Student: The target is the cyanovirin-N domain-containing protein from leotiomyceta, and the binder is an antibody Fv.
Target sequence: MRSTTAAVASSPVQLLLLLHSPSKQLPHPTPSTMSFHLSGEDIRIEDNHILRARLRNVNGDLVDAEIDLDHCLGNADGMIQWDNRDFSQSCQNVHYAIEGGGAVPVLRCELRTEEGNWEARDVNLAERIENQDGRFVFT
Starting heavy and light chains, each numbered sequentially: VH: EVQLEQSGAELMKPGASVKISCKATGYTFRTHNMEWIKQRPGHSLEWIGEINALLGTSYYNEKVKGKVTFTADASSNTAYMQLSSLTSEDSAVYYCARFYRGRSYWGQGTTLTVSS VL: DIELTQSPATLSVTPGDSVSLSCRASQSVDNFLHWYQQKSHESPRLLIKYASTLASGIPSRFSGSGSGTDFTLSINSVETEDFGVYFCQQIDERPYTFGGGTKLDIK

A model of the two together, with the target as the first chain:
Amino acid sequence: MRSTTAAVASSPVQLLLLLHSPSKQLPHPTPSTMSFHLSGEDIRIEDNHILRARLRNVNGDLVDAEIDLDHCLGNADGMIQWDNRDFSQSCQNVHYAIEGGGAVPVLRCELRTEEGNWEARDVNLAERIENQDGRFVFT
Amino acid sequence: EVQLEQSGAELMKPGASVKISCKATGYTFRTHNMEWIKQRPGHSLEWIGEINALLGTSYYNEKVKGKVTFTADASSNTAYMQLSSLTSEDSAVYYCARFYRGRSYWGQGTTLTVSS
Amino acid sequence: DIELTQSPATLSVTPGDSVSLSCRASQSVDNFLHWYQQKSHESPRLLIKYASTLASGIPSRFSGSGSGTDFTLSINSVETEDFGVYFCQQIDERPYTFGGGTKLDIK
């Protein structure tokens, strides 16, 4: 599946800005493979685990979208991990940040270790979350 | 490798209580929930609920309200499910399960038979 | 609670046949749906995670598709070890309910 700045940078993250090179394909109402933050507005994380935004659909309209990151992220002994669940049950200070001059949509949080320590972690949400026709999709 | 070992089969009388254990071995994270699932003979799987073994917090399916209590002992890496006021409808195989790193781990099941 | 309706209830096939099993949810669960196989007297085994991703160690003859409310588990060229009951489970909202199952009988 399928793209799309807010200019906020808190720390540099090595960013490969995903410029879609429209070689044989035009930007049509088809599934986008670009980062969702390039085609969305008002992106935030609520209640430590709900990613919300207004995402542009295939008609070009912004529609409300949400995805529960507790369905796809977990805490593995203080390390954030895809293909896991319920990371927010043992986390604190979860927030969304845009980095790399607007090109990297990052979740930041602190995760509890089994020994009771807290570890600062982040993850690039665009690794596995896409905008597909105005909906967040975990891929 | 993560493995879940459950306590053995139980033969109980109506009105009694029973406690089923589920011990995790191998590389495990106590920061994740342990799930419990019921399966009566000839029926589908029924999700009972879950406990976060680190925090001791639980979610119960409303259908088991007042029937089931989850506990956990982090030092022994063991979760427990207690069923109270047993009836014949509690006769089933009970599983503990855990989804972790894209894999689903299940105990071998504990058969509970409630008969007078 | 989200209800999952699986069909058919029973499917009899000859090894080598290709089959599709249906799971329909009473409301959208996006792609937060898993498929399991349960053989007689065994614990369930995860086959497909997140509607379409093959679980580790599962043969490539298994595949999943669908999103929202309609989901399909496909088995290409059924083998004798594939008989058993197949369950879908939604993990979108608690309680994480299971479907009623489809029994795959090998003729």
Everything discussed here, structures and binding effects alike, is computed; nothing has been measured.

Student: The first variant carries the light-chain mutation Y50R, in CDR-L2. What happens?

Tutor: The modelled interface deteriorates, so the starting design remains the baseline. Tyr50 rests against the target's Asp83 and Phe138. Arg50 still covers Phe138 and forms a salt bridge with Asp83, but neighbouring light-chain Lys49 loses its own salt bridge to that same aspartate. The new arginine also sits near the target's Arg128. A likely reason is that one salt bridge merely replaces another, with some charge repulsion added.

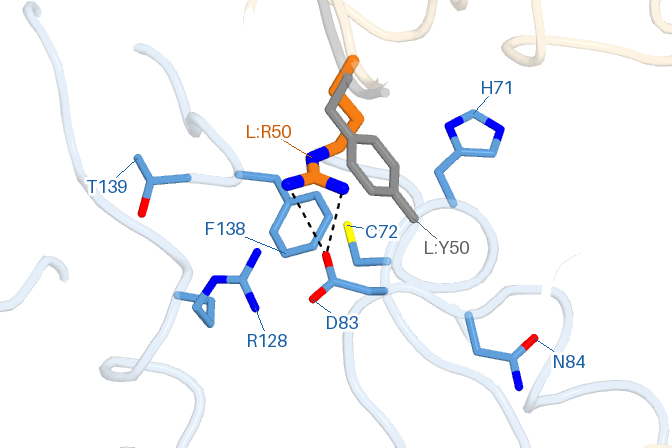
Light-chain Y50R, with the old side chain in gray, the new one in orange and target residues, including Asp83, Arg128 and Phe138, in blue. These views use one predicted model apiece and draw its polar contacts as dashes; the text counts only contacts that most of the models share.

Student: Next, two heavy-chain mutations in CDR-H2 arrive together: L54F and T57F. How does this variant do?

Tutor: It comes out ahead in the prediction and becomes the new baseline. Leu54 touches only the target's Arg112, whereas Phe54 spreads over Asn75, Ser90, Arg112, Thr113 and Glu114. Phe57, like Thr57 before it, makes no lasting contact. The whole pose shifts too: heavy-chain Glu50 gains a salt bridge with the target's Arg85, while heavy-chain Thr31, Asn33 and Asn52 lose hydrogen bonds. The broader aromatic surface at 54 may help, but the mutations are not separated here.

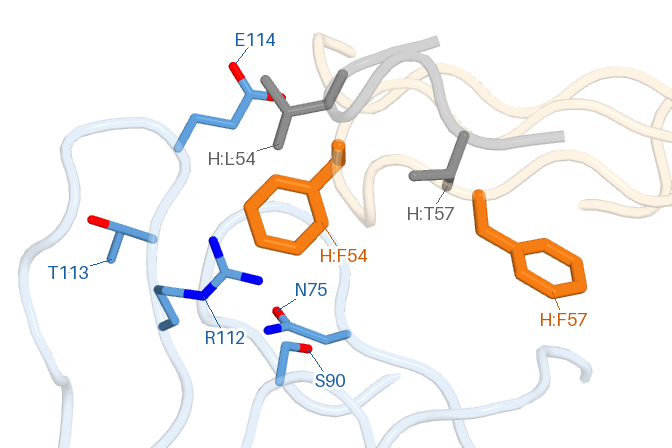
Heavy-chain L54F and T57F, with the old binder laid onto the new pose, near the target's Asn75, Ser90, Arg112, Thr113 and Glu114.

Student: Now heavy-chain position 54 changes alone, by F54V. Is the large ring needed?

Tutor: This variant is expected to reduce affinity, and the baseline keeps Phe54. Val54 only grazes the target's Arg112, giving up the rest of the phenylalanine's surface. Heavy-chain Glu50 also loses its salt bridge with Arg85, although Asn33 picks up hydrogen bonds to the target's Asp86 and Gln89. The smaller side chain probably covers too little of this surface.

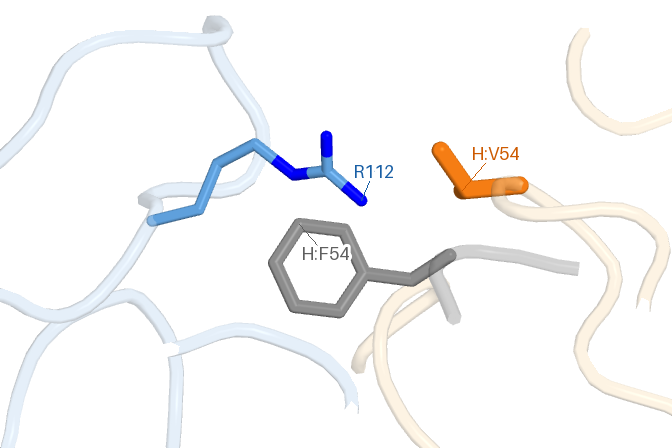
Heavy-chain F54V, with the old binder laid onto the new pose, beside the target's Arg112.

Student: What about heavy-chain G102H, in CDR-H3?

Tutor: Predicted affinity falls, and the baseline stands. Gly102 has only slight contact with the target's Asp83; His102 hydrogen-bonds to that residue and lies against it. Heavy-chain His32 also gains a hydrogen bond to the target's Gln81, while heavy-chain Arg101 loses its contact there. On paper this looks like a gain, so the contacts don't explain the result.

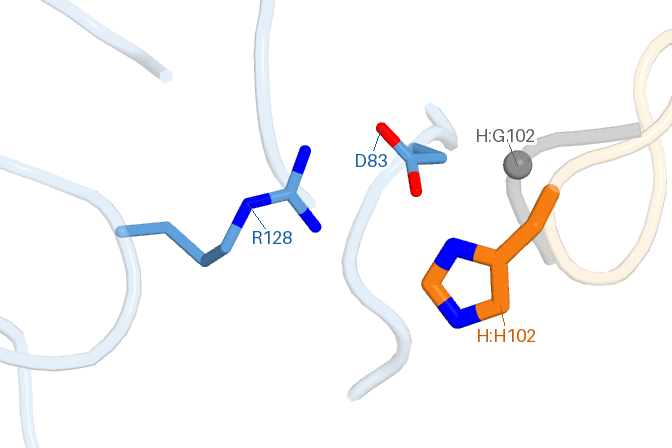
Heavy-chain G102H, near the target's Asp83 and Arg128.

Student: The next variant combines heavy-chain N33G in CDR-H1, heavy-chain L55R in CDR-H2 and light-chain Y50F in CDR-L2. Does it hold up?

Tutor: No, it comes out far behind in the prediction, and the baseline is unchanged. Gly33 loses the slight contact Asn33 has with the target's Arg85. Arg55 still lies on Gln89, as Leu55 does. Phe50 keeps Phe138 but loses the tyrosine's hydrogen bond to Asp83, as expected without a hydroxyl group. Salt bridges from heavy-chain Glu50 to Arg85 and light-chain Lys49 to Asp83 vanish as well. No single mutation can be blamed.

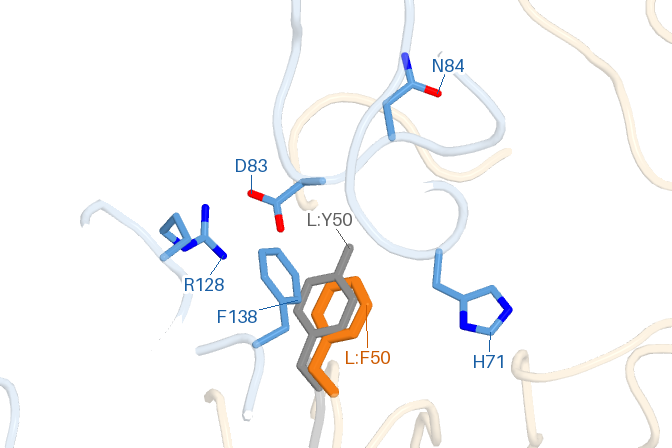
Light-chain Y50F, near the target's His71, Asp83, Asn84, Arg128 and Phe138.

Student: Then heavy-chain L55W comes by itself. Does a large aromatic side chain suit CDR-H2 here as well?

Tutor: It is predicted to be harmful, so Leu55 stays in the baseline. Trp55 leaves Gln89 for the target's Asn75, Ser90, Arg112 and Thr113, and its side chain hydrogen-bonds to the backbone of Asn75. Meanwhile heavy-chain Phe54 loses Thr113, and light-chain Tyr50 loses its packing against Asp83. The bulky tryptophan may compete with Phe54 for the same surface.

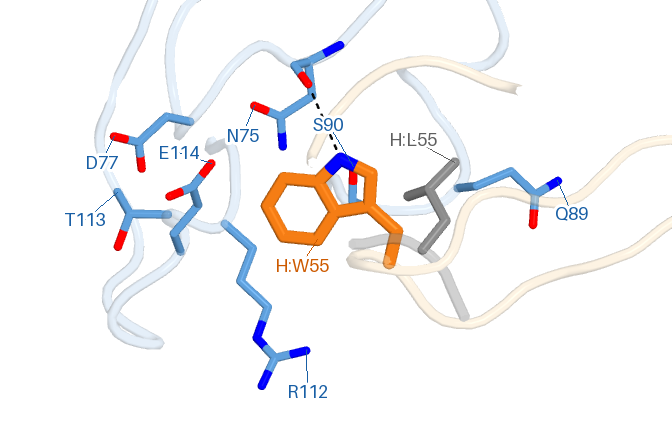
Heavy-chain L55W, near the target's Asn75, Gln89, Ser90, Arg112 and Thr113.

Student: Another combination follows: heavy-chain T31E in CDR-H1, heavy-chain L55Y in CDR-H2 and light-chain R94F in CDR-L3. What is the verdict?

Tutor: The modelled interface deteriorates badly; the baseline carries on. Thr31 has no lasting contact, but Glu31 sits close to the target's acidic Asp77 and Glu114. Tyr55 gains hydrogen bonds to Asn75 and the backbone of Arg112, yet Phe54 again loses Thr113. Phe94 touches nothing, so Arg94's salt bridge with Asp86 is gone. Unfavourable charge changes at 31 and 94 are plausible causes, though the variant cannot divide the blame.

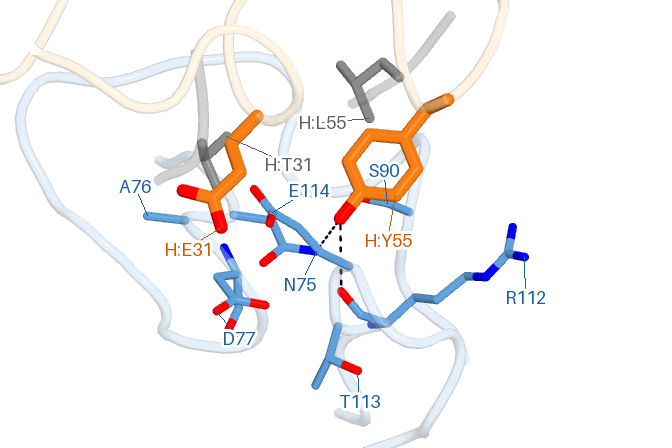
Heavy-chain T31E and L55Y, near the target's Asn75, Asp77, Arg112 and Glu114.

Student: The next three mutations are all in the heavy chain: R30K in CDR-H1, with Y100E and R101G in CDR-H3. Do they help?

Tutor: This variant is expected to enhance affinity, and all three mutations enter the baseline. Lys30 stays against the target's Glu114 but without Arg30's salt bridge. Tyr100 and Arg101 both cover Gln81; Glu100 only skims Gln81, Asp83 and Asn84, while Gly101 forms a backbone-to-backbone hydrogen bond with Asp83. Gly102 gains one too. Small, flexible glycine may let the loop approach more closely, but the benefit belongs to the set.

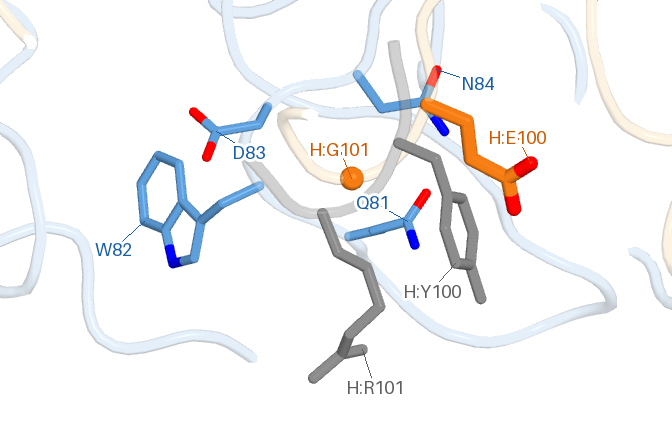
Heavy-chain Y100E and R101G, near the target's Gln81, Trp82, Asp83 and Asn84.

Student: Now heavy-chain F54Y, heavy-chain G101K and light-chain N31Y, in CDR-H2, CDR-H3 and CDR-L1, are made together. Where does that lead?

Tutor: Predicted affinity falls sharply, and the baseline is kept. Tyr54 hydrogen-bonds to the backbone of the target's Glu114 but gives up Ser90, Arg112 and Thr113. Lys101 trades the backbone link with Asp83 for one with Gln81. Tyr31 leans on Val137, losing Asn31's hydrogen bond to the backbone of Phe138. Lost contacts at all three sites could contribute; their shares are unknown.

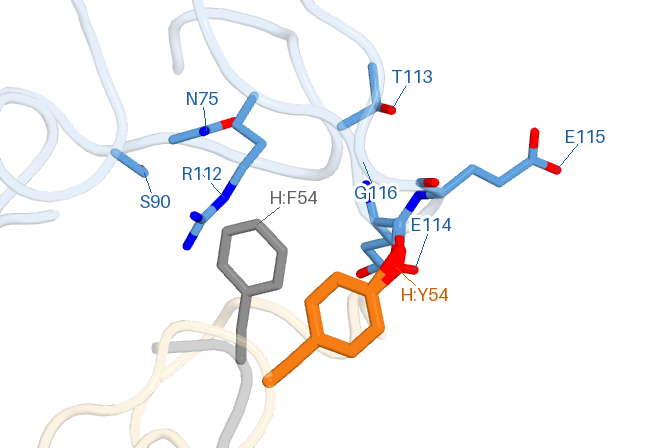
Heavy-chain F54Y, near the target's Asn75, Ser90, Arg112, Thr113 and Glu114.

Student: Heavy-chain F57N takes one of the CDR-H2 phenylalanines away. Does that matter?

Tutor: It is predicted to be harmless, neither gaining nor losing, so the baseline retains Phe57. Phe57 and Asn57 alike make only marginal contact with the target's Gln89. With so little contact, this position probably tolerates either side chain.

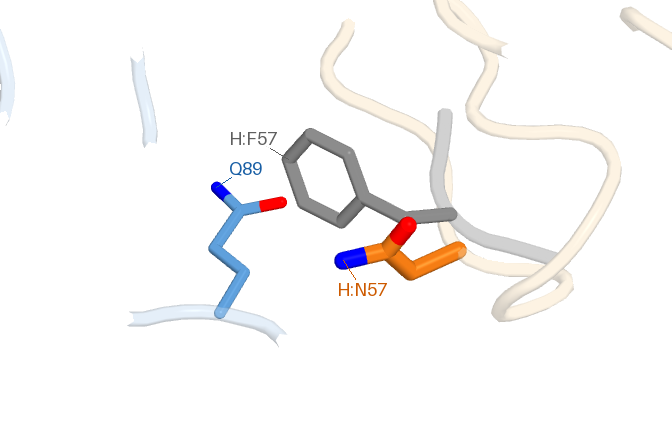
Heavy-chain F57N, beside the target's Gln89.

Student: And heavy-chain F54N, at the more heavily buried CDR-H2 position?

Tutor: Perhaps surprisingly, the prediction puts it level with the baseline, which still keeps Phe54. Asn54 merely grazes the target's Arg112, losing most of the phenylalanine's coverage. In return, the backbone of heavy-chain Phe29 and the side chain of Lys30 gain hydrogen bonds to Glu114, and heavy-chain Thr28 reaches Asp77. These CDR-H1 contacts may compensate.

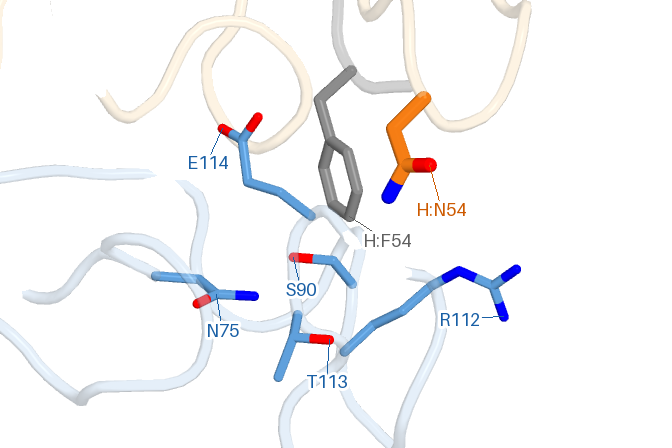
Heavy-chain F54N, near the target's Asn75, Ser90, Arg112, Thr113 and Glu114.

Student: Heavy-chain L55R now appears alone in CDR-H2. How does it fare?

Tutor: There is no meaningful change in the predicted interface, and the baseline keeps Leu55. Arg55 still lies on the target's Gln89 but loses Ser90, while heavy-chain Phe29 gains contact with Ala76 and Asp77. The small loss and gain may roughly cancel.

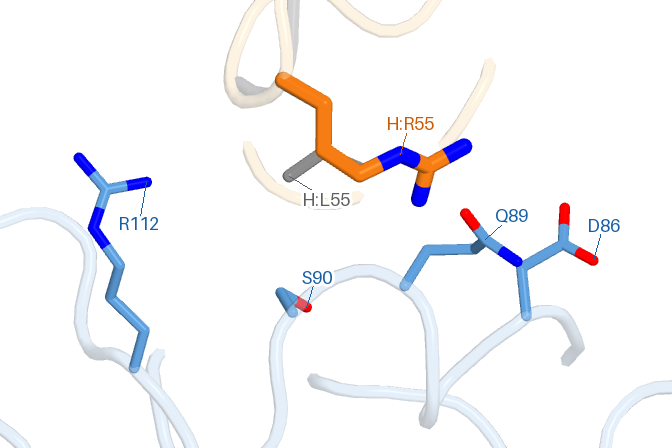
Heavy-chain L55R, near the target's Asp86, Gln89, Ser90 and Arg112.

Student: What does heavy-chain E100V do in CDR-H3?

Tutor: It is predicted to be harmful, so Glu100 stays in the baseline. Both Glu100 and Val100 make the same faint contacts with the target's Gln81, Asp83 and Asn84. Elsewhere, light-chain Asp92 gains contact with His71, and heavy-chain Phe54 loses Ser90. Those contacts give no clear explanation.

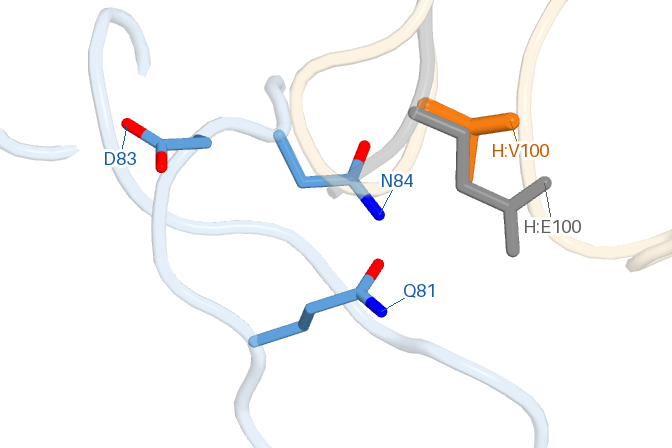
Heavy-chain E100V, near the target's Gln81, Asp83 and Asn84.

Student: Next come heavy-chain F99H in CDR-H3 and light-chain F32S in CDR-L1. Can both aromatic residues be swapped?

Tutor: Together they place the variant far behind the baseline, which keeps both phenylalanines. His99 has only weak contact with the target's Asp83, where Phe99 packs firmly. Ser32 gives up Ile67 and Phe138 and merely brushes His71. The backbone links from heavy-chain Gly101 and Gly102 to Asp83 disappear too. Losing nonpolar surface is a reasonable explanation, but the two sites are not tested apart.

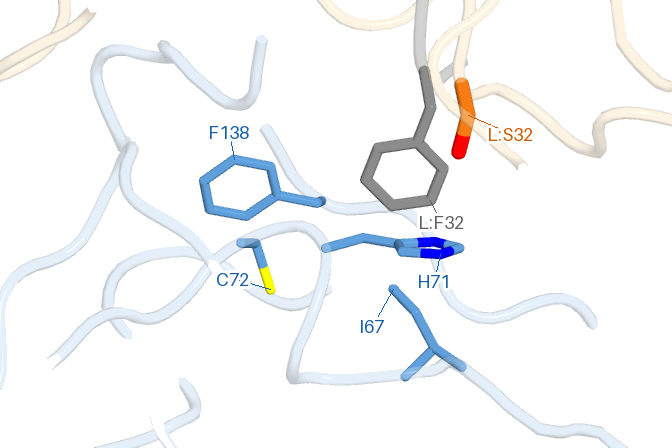
Light-chain F32S, near the target's Ile67, His71, Cys72 and Phe138.

Student: Heavy-chain F54L and G101P are paired next, in CDR-H2 and CDR-H3. What is the result?

Tutor: The pair is expected to reduce affinity greatly, and the baseline remains. Leu54 has only light contact with the target's Arg112, Thr113 and Glu114. Pro101 touches Gln81 and Asp83 but loses Gly101's backbone hydrogen bond to Asp83; Gly102 loses its own as well. Rigid proline may hold the loop in a less suitable shape, though F54L could also contribute.

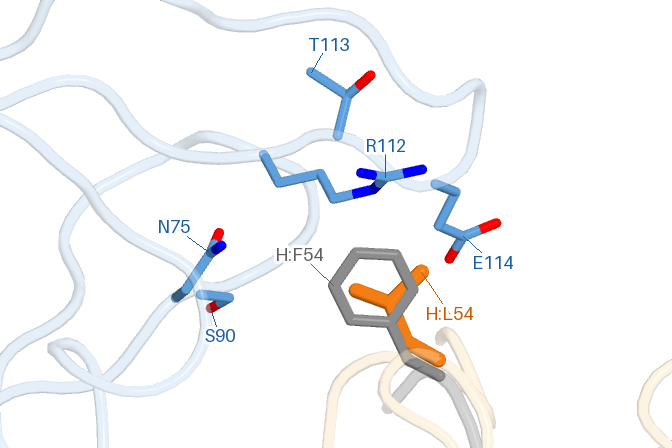
Heavy-chain F54L, near the target's Asn75, Ser90, Arg112, Thr113 and Glu114.

Student: Three light-chain mutations follow: K49F in the framework, and D92N and R94Y in CDR-L3. Does the interface tolerate them?

Tutor: It deteriorates markedly in the model, leaving the baseline as it is. Phe49 loses Lys49's salt bridge with the target's Asp83, and Tyr94 loses Arg94's with Asp86. Asn92 preserves the backbone hydrogen bond to His71. Removing positive charge opposite acidic residues probably hurts, but the mutations remain entangled.

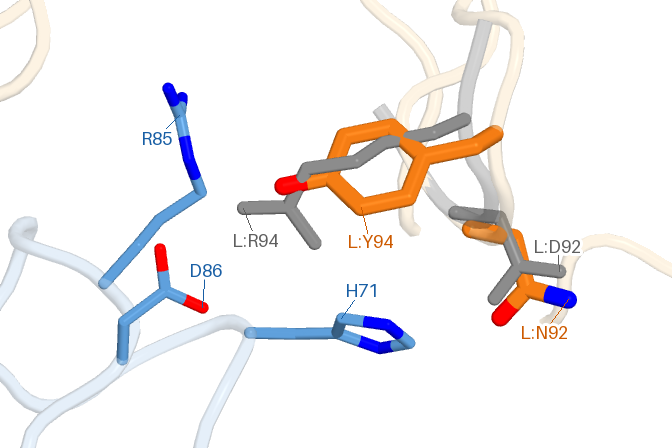
Light-chain D92N and R94Y, near the target's His71, Arg85 and Asp86.

Student: Finally, heavy-chain L55V makes a small change in CDR-H2. Does it register?

Tutor: Yes, the modelled interface improves, and Val55 joins the baseline. Like Leu55, it lies on the target's Gln89 and Ser90. Heavy-chain Phe29 gains Ala76 and Asp77, and Thr31 gains Asn75, while light-chain Tyr96 loses Arg85. The Phe29 contacts also appear with L55R, which brings no gain, so they cannot be the whole explanation. A compact nonpolar side chain may simply fit better.

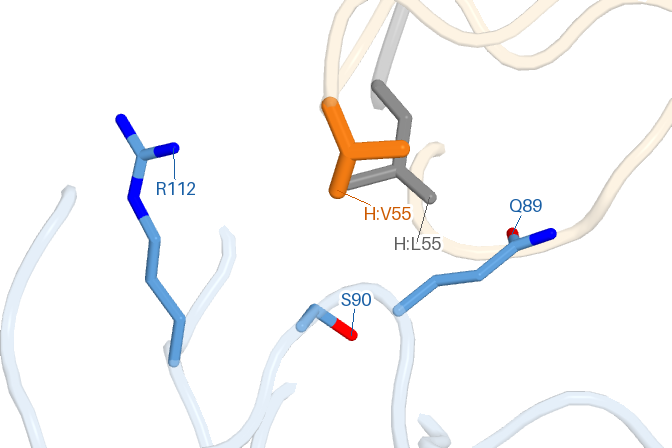
Heavy-chain L55V, near the target's Gln89, Ser90 and Arg112.

Student: Which design is best overall, then?

Tutor: This last one, with heavy-chain R30K, L54F, L55V, T57F, Y100E and R101G. Its predicted affinity is far above that of the starting design.
Final heavy and light chains: VH: EVQLEQSGAELMKPGASVKISCKATGYTFKTHNMEWIKQRPGHSLEWIGEINAFVGFSYYNEKVKGKVTFTADASSNTAYMQLSSLTSEDSAVYYCARFEGGRSYWGQGTTLTVSS VL: DIELTQSPATLSVTPGDSVSLSCRASQSVDNFLHWYQQKSHESPRLLIKYASTLASGIPSRFSGSGSGTDFTLSINSVETEDFGVYFCQQIDERPYTFGGGTKLDIK

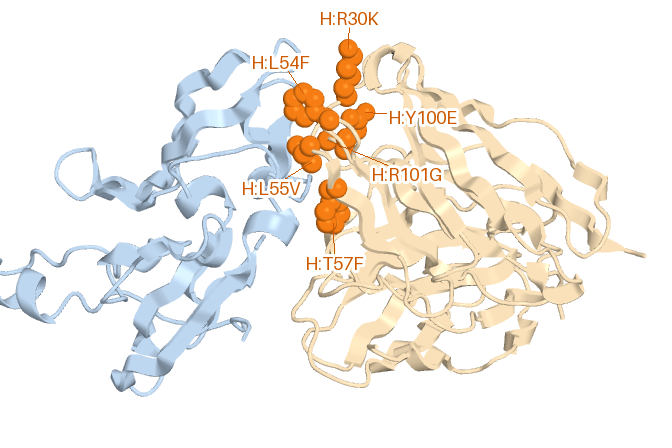
The whole final complex, with the target in pale blue, the binder in pale orange and the side chains that differ from the start as orange spheres.

Student: So what does this target want from a binder?

Tutor: The predictions favor positive charge facing its acidic Asp83 and Asp86: light-chain Lys49 and Arg94 make salt bridges there, and variants lacking them fare much worse, though always in combinations. Extra positive charge is no cure-all, since Y50R falls behind on its own. Heavy-chain Glu35 and Glu50 pair with the target's Arg85, although neither is mutated here.

In CDR-H3, keep glycine at 101 and 102, where the backbone meets Asp83. G102H is harmful alone; lysine and proline at 101 appear only in losing combinations. Glu100 is favored over valine, for unclear reasons.

In CDR-H2, Phe54 offers broad contact and beats valine, yet asparagine matches it, so an aromatic is useful rather than essential. Position 55 favors compact valine: arginine alone is neutral against leucine, and tryptophan is harmful. Position 57 accepts phenylalanine or asparagine.

Nonpolar aromatics also look valuable at heavy-chain 99 and light-chain 32, against Asp83 and the Ile67, His71 and Phe138 surface respectively, but they are tested only together. Light-chain Tyr50 bridges Asp83 and Phe138, and neither replacement helps. Finally, be wary of negative charge at heavy-chain 31, near Asp77 and Glu114, though that warning too rests on a combined variant.